# A minibinder for Giardia dolichyldiphosphatase

Our target is dolichyldiphosphatase, a PAP2 family protein from Giardia intestinalis.

Target sequence: MILSFDGHMLFHLASQLYPMYTGLWIFCAWLCCSLQKAKSDKTLLAVGCVMLTNPAVSYALKHLLHQPRPCSPDPGMPSAHAFWAAGLSAALFLAAHSQCSRSLSASTTKLAALRLYAYVACFTAPLVAAERIYSREHTIAQVAVGLPLGALYTLLVWGPIKWLSDTIACTLDSIVSRMAKDKGRKAM

Starting minibinder: MSPEEKEKEFVRRVRAIRNPIQAGVLKFVIKYVIEGTKNSPSYGIAATIFLFWFLFQFKETNKAD

Computed backbone of the complex, before any changes:
Amino acid sequence: MILSFDGHMLFHLASQLYPMYTGLWIFCAWLCCSLQKAKSDKTLLAVGCVMLTNPAVSYALKHLLHQPRPCSPDPGMPSAHAFWAAGLSAALFLAAHSQCSRSLSASTTKLAALRLYAYVACFTAPLVAAERIYSREHTIAQVAVGLPLGALYTLLVWGPIKWLSDTIACTLDSIVSRMAKDKGRKAM
Amino acid sequence: MSPEEKEKEFVRRVRAIRNPIQAGVLKFVIKYVIEGTKNSPSYGIAATIFLFWFLFQFKETNKAD
């Protein structure tokens, strides 16, 4: 497929900034859900924690493997965008699964939204990966390794990070409760 | 226009659009660091961690140009 100059530019921008606007979405969703119920949202916190660690892992792998990009000596294996896109898709499917398992009385709107975003991320990941190849930012191999490694990373760390993020959520809720109690005592 | 000049023009136009978007995102996140800190130091800390994450990602994205 051959794109026009403007078509390619828009495709490049949408793909290049994919970690930014999906990361912003996670931040905003976690913040809004947590503030609405005055408690940290455990599921979105877990997604956020996994995705916070994702670029550090791909950065480390790039500098360990030091495989050059097609048009630059810079390290390109694995593609960070592919690693992020597949990692995010896996995290959203795991989040939806976690939400489904919790209770028959769980919010169906949140479960439906998580499933929708998981499917959107799943189909968007190949498009982001294809853009990396089309723009000659990465080889096919760098993208083809990045996608499964990103998904695999999320699958491996989801359990431990979910446990840690649940602990963090409980700590945040305890601090908020203690501060409200202290304000009530001082007002007396 | 040479292929080299087309590539330079492509990068220039990408930066012209990307840089304001990144700046807007940082301003938005900084706003919520401030608002989070007013409400709870723990939310301020979490939002600050996100802010440094965005700065790292933007640095890595911009370096590729």

Every structure and binding effect we consider here is computed, and none is measured.

## Helix 2 beside target Trp30

We begin with Ala46Trp in the binder's second helix, and predicted affinity is far lower than for the starting design. The small alanine rests against target Trp30. Tryptophan keeps that partner and also reaches target Leu45, Ile168 and Leu172, while binder Ser42 loses its contact with Leu172. Why would touching more of the target hurt? Perhaps the large ring acts as a wedge where the two proteins need to lie close. The starting design remains the running best.

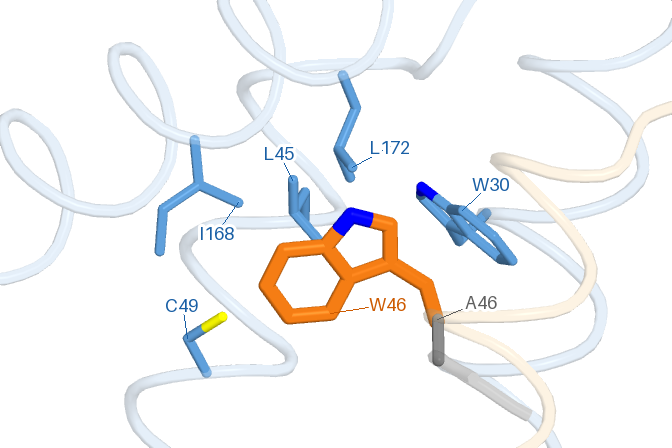
Ala46Trp near target Trp30, Leu45, Ile168 and Leu172, with the old side chain in gray, the new one in orange and target residues in blue. Only one of the repeated predictions is pictured each time, with dashes for its possible hydrogen bonds; some don't hold up in repeat predictions, and the text doesn't count them.

## The arginines of helix 1

Over on the first helix, Arg13Leu underperforms in silico by a wide margin. Arginine does two jobs here: it lies against target Phe5 and Met9, and its positive tip forms a salt bridge with target Asp6. Leucine is hydrophobic but shorter and uncharged, so losing that bridge is a plausible cause. The mutant cannot be placed reliably on the target, however, so we cannot say what leucine touches.

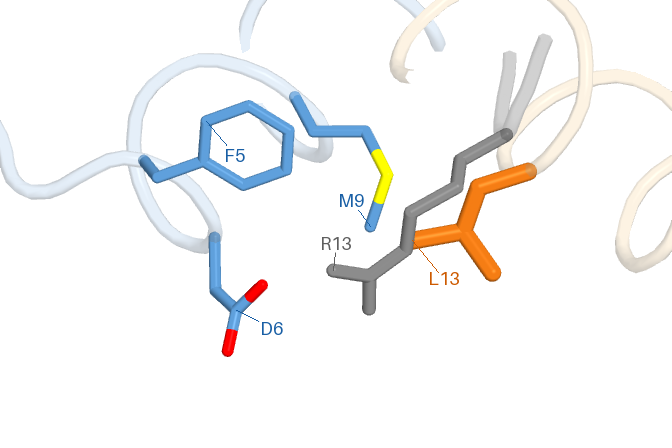
Arg13Leu, overlaid on the earlier design's pose, with target Phe5, Asp6 and Met9.

Now take Arg18Ala, which comes out far behind the running best in the prediction. The original arginine makes a hydrogen bond to target Gln16 and leans on target Leu17. Alanine's methyl group has neither that reach nor a hydrogen bond donor. This may explain the loss, though the modelled complex is too uncertain to confirm it.

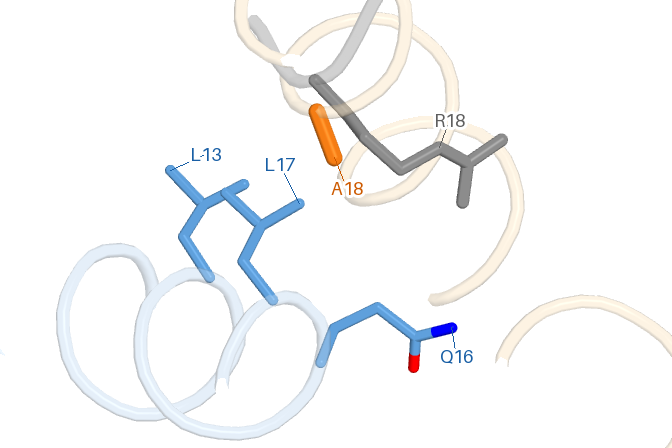
Arg18Ala beside target Leu13, Gln16 and Leu17.

What about Arg18Tyr? This change is predicted to impair binding severely. Tyrosine is large and can donate a hydrogen bond, yet no dependable binding arrangement emerges. I would infer that bulk and a polar group are not enough, and that a rigid ring cannot follow arginine's flexible path to target Gln16 and Leu17. We keep Arg18.

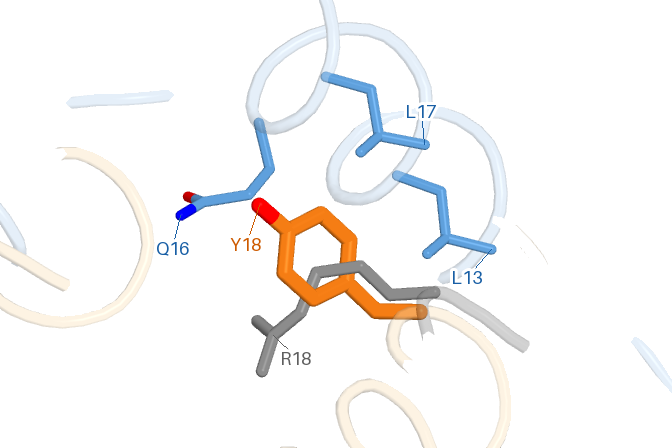
Arg18Tyr with target Leu13, Gln16 and Leu17.

## The start of helix 2

Our next mutant is Pro41Gly, and it is predicted to destabilize the complex considerably. Proline sits against target Met179, which glycine only grazes. Binder Tyr43 picks up target Ser34, but on the other helix, binder Phe10 and Arg13 lose target Phe5, and binder Val14 loses target Leu13. Proline restricts the backbone while glycine frees it, so this position may help hold the two helices in register. The proline stays.

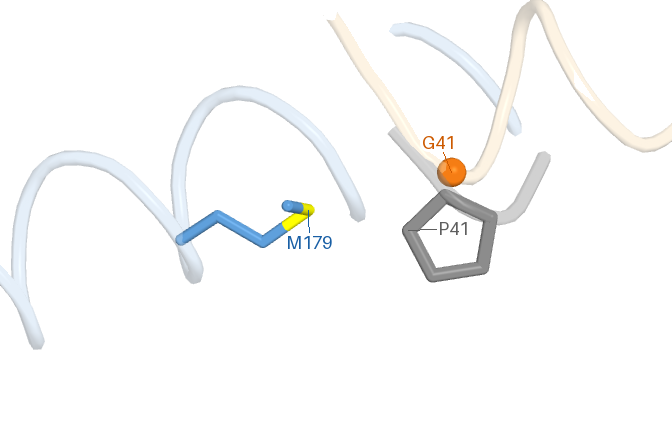
Pro41Gly next to target Met179.

## Opposite target Asp6

Back on helix 1, Arg13Val gives a much lower predicted affinity than the running best. The mutant's placement is unreliable, so we have to reason from chemistry. Valine is short, branches close to the backbone and is less comfortable in a helix than arginine. It cannot form the salt bridge to target Asp6, and it probably covers target Phe5 and Met9 less well.

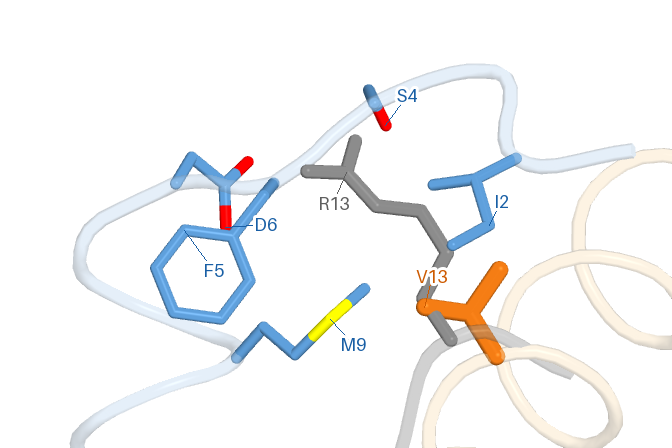
Arg13Val among target Ile2, Ser4, Phe5, Asp6 and Met9.

With Arg13Glu, the design comes out far behind in the prediction. Once again we have no trustworthy structure. Glutamate would put a negative charge near target Asp6, turning attraction into repulsion. But remember that the neutral replacements also fare badly, so the common problem is more likely the loss of arginine's combined length and positive charge. We are still on the starting design.

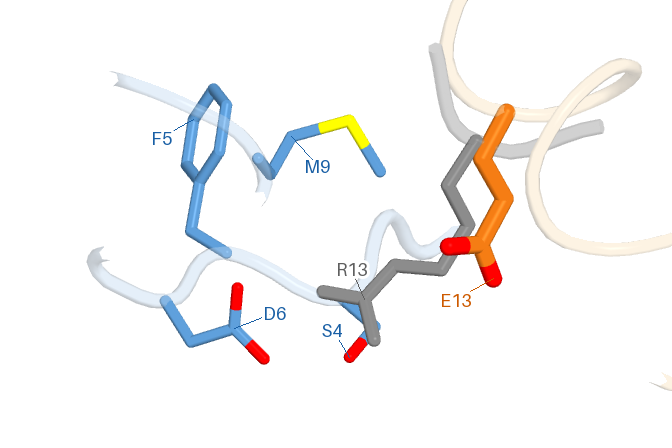
Arg13Glu with target Ser4, Phe5, Asp6 and Met9.

## Helix 2 beside target Met20

Toward the far end of helix 2, Phe58Ile outperforms the running best in silico. Phenylalanine contacts target Met20, whereas isoleucine finds no consistent partner in this model. Binder Phe50 also loses target Leu52, and binder Phe54 loses target Leu24. So the contacts do not explain the gain. A smaller side chain might let the helices settle more comfortably, but that is speculation. We carry Phe58Ile forward.

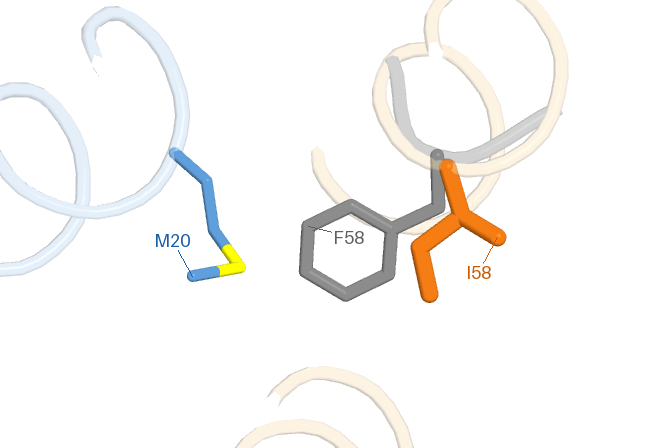
Phe58Ile beside target Met20.

## Helix 1 along target Phe5 to Leu17

On that background we try Lys6Met, and predicted affinity is sharply lower. The lysine, early in helix 1, only brushes target Phe5, yet with methionine the binder has no well-defined position on the target. Such a faint contact cannot account for so large an effect. The charge might matter to the helix or its surroundings, and we keep the lysine.

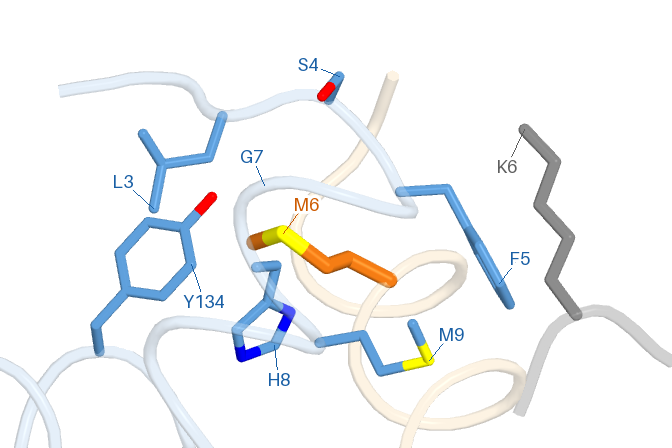
Lys6Met, superimposed on the earlier design's pose, with nearby target residues including Phe5, His8, Met9 and Tyr134.

Further along the helix, Arg18Thr is predicted to impair binding greatly. The complex is too uncertain to show us new contacts. Threonine has a hydroxyl, but probably on too short a side chain to replace arginine's hydrogen bond to target Gln16. Together with alanine and tyrosine, this suggests a need for a long, flexible donor, and Arg18 stays.

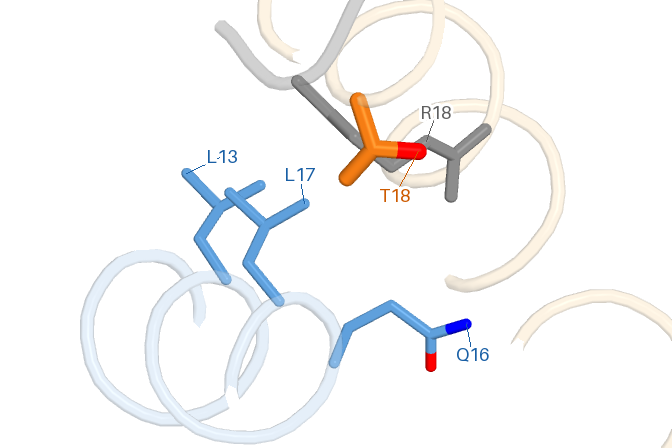
Arg18Thr near target Leu13, Gln16 and Leu17.

Then comes Phe10Tyr, which heavily underperforms the running best in silico. Phenylalanine nestles among target Phe5, His8, Met9 and His12. Tyrosine keeps Phe5 and Met9 but loses the histidines. Nearby, binder Val14 gains target Met9, while binder Glu9 loses target Phe5. All we have added is a hydroxyl, so the likely reading is a snug site where an extra polar group forces the ring to shift. We retain phenylalanine.

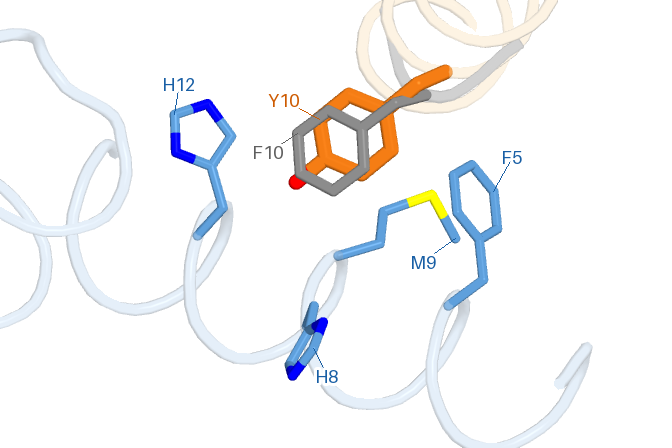
Phe10Tyr amid target Phe5, His8, Met9 and His12.

## Helix 1 along target Met20 to Leu31

At the other end of helix 1, Gly36Leu is predicted to stabilize the complex. Glycine has no side chain and makes no lasting contact, while leucine reaches target Leu31. There are losses too: binder Val14 parts from target Leu13, and binder Val25 and Phe28 ease away from target Leu24. Presumably the new hydrophobic contact outweighs them, perhaps helped by leucine's stronger preference for a helix. Gly36Leu joins Phe58Ile in the running best.

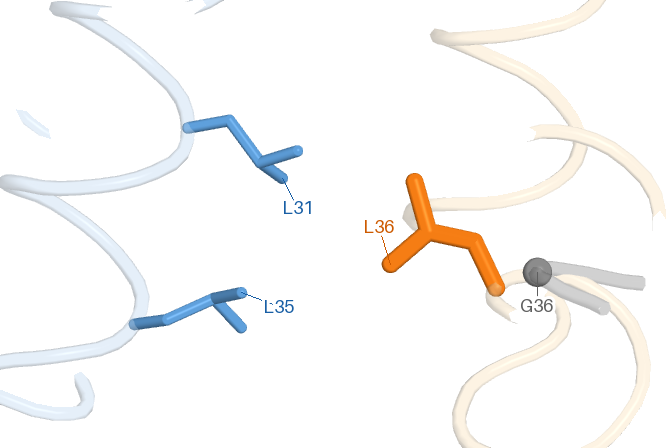
Gly36Leu with target Leu31 and Leu35.

Now consider Val25Met, on the same helix. It comes out ahead in the prediction. In the running best, valine merely skims target Met20 and Leu24, whereas methionine settles against both and adds target Tyr21. Binder Gln22 also gains target Leu17 and Met20, and binder Val14 recovers target Leu13. A longer, flexible hydrophobic side chain seems to fill space that valine leaves open. We carry this change forward as well.

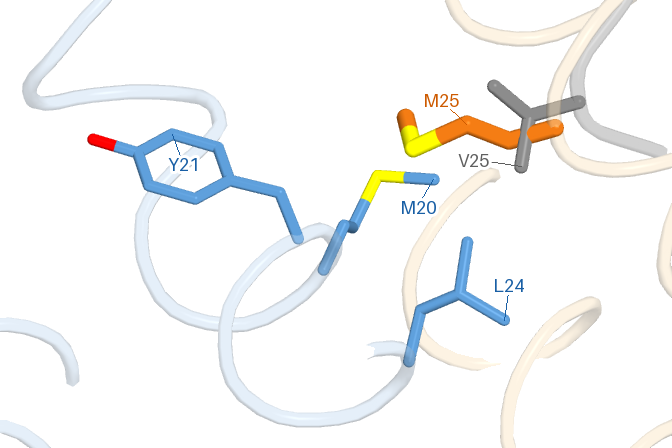
Val25Met beside target Met20, Tyr21 and Leu24.

## Helix 2 beside target Tyr59

Returning to helix 2, Phe56Val leaves predicted affinity about where it is. Phenylalanine lies against target Tyr59. Valine has no regular contact with the target, and binder Glu60 loses its own contact with Tyr59. You might expect a pair of aromatic rings to matter, but this one appears to contribute little overall. With no clear gain, the running best keeps Phe56.

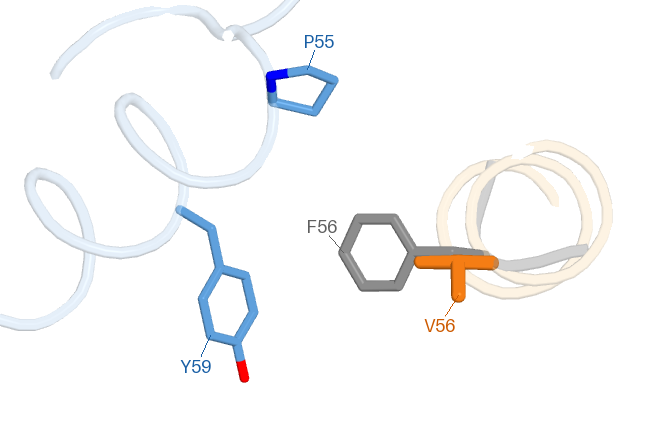
Phe56Val near target Pro55 and Tyr59.

At the same position, Phe56Ile comes out roughly level in the prediction. Isoleucine is a little larger than valine, but it too fails to stay in touch with the target, and binder Glu60 again loses target Tyr59. That strengthens the inference that this patch is dispensable. The change is not carried forward.

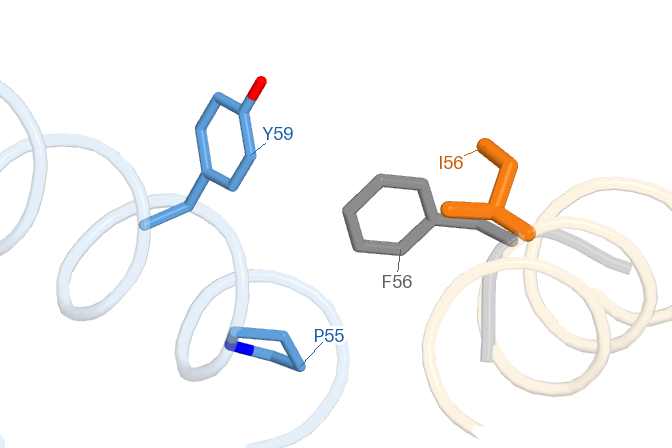
Phe56Ile with target Pro55 and Tyr59.

## Around target Leu31

On helix 1, Tyr32Ala performs about as well in silico as the running best. Tyrosine rests on target Leu31, and alanine gives that up, while binder Tyr43 gains a hydrogen bond to target Ser40. The new bond may compensate, or binder Leu36 may already cover Leu31 well enough. This mutant cannot separate those possibilities, and we keep Tyr32.

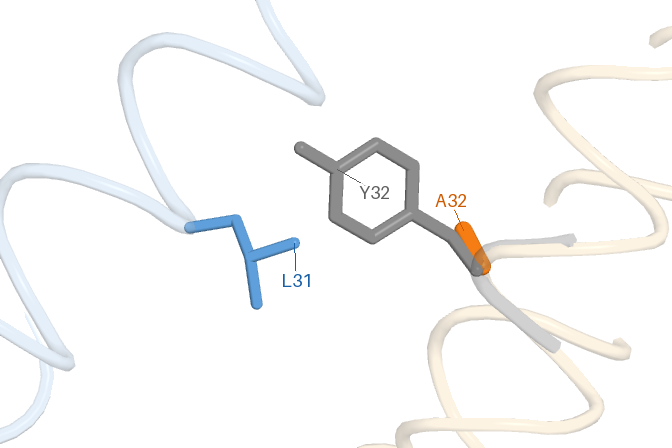
Tyr32Ala next to target Leu31.

## The interface as a whole

The best design in the series is Val25Met/Gly36Leu/Phe58Ile. Its predicted affinity is far higher than that of the starting design, and its interface is modelled with confidence.

Final sequence: MSPEEKEKEFVRRVRAIRNPIQAGMLKFVIKYVIELTKNSPSYGIAATIFLFWFLFQIKETNKAD

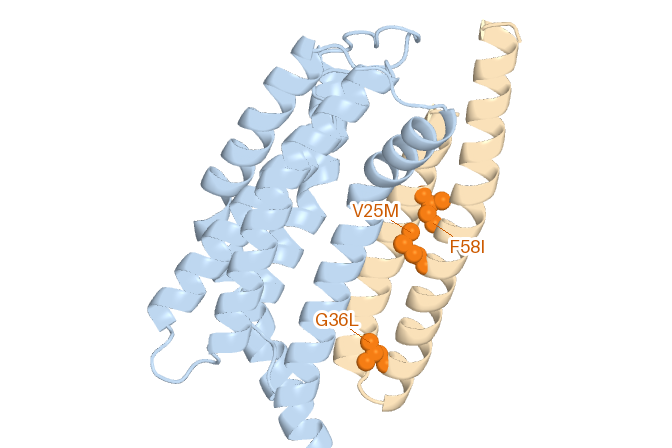
The whole final complex, with the target in pale blue, the binder in pale orange and the Val25Met/Gly36Leu/Phe58Ile side chains as orange spheres.

So what does this target want? The predictions favor a largely hydrophobic face spread over two helices, with a few demanding positions on the first. They favor phenylalanine at binder position 10, against target His8 and His12, and arginine at 18, donating a hydrogen bond to target Gln16. They also favor arginine at 13, over target Phe5 and Met9. Its salt bridge to target Asp6 is absent from the final model, so charge pairing may be only part of its role.

Further along, the predictions favor hydrophobic side chains with enough reach: methionine at binder position 25 for target Met20, Tyr21 and Leu24, and leucine at 36 for target Leu31. On helix 2, they favor proline at 41, a small alanine at 46, and isoleucine over phenylalanine at 58, where it does touch target Met20 in the final complex. Binder Tyr43, Phe50 and Trp53 make broad contacts too, although no mutant tests them. The rings at binder positions 32 and 56 each appear optional.

The predictions argue against replacing binder Lys6, Arg13 or Arg18, adding a hydroxyl at position 10, loosening the backbone at 41 or putting a bulky ring at 46. They favor keeping those positions intact and adding hydrophobic reach where the target seems to leave room for it.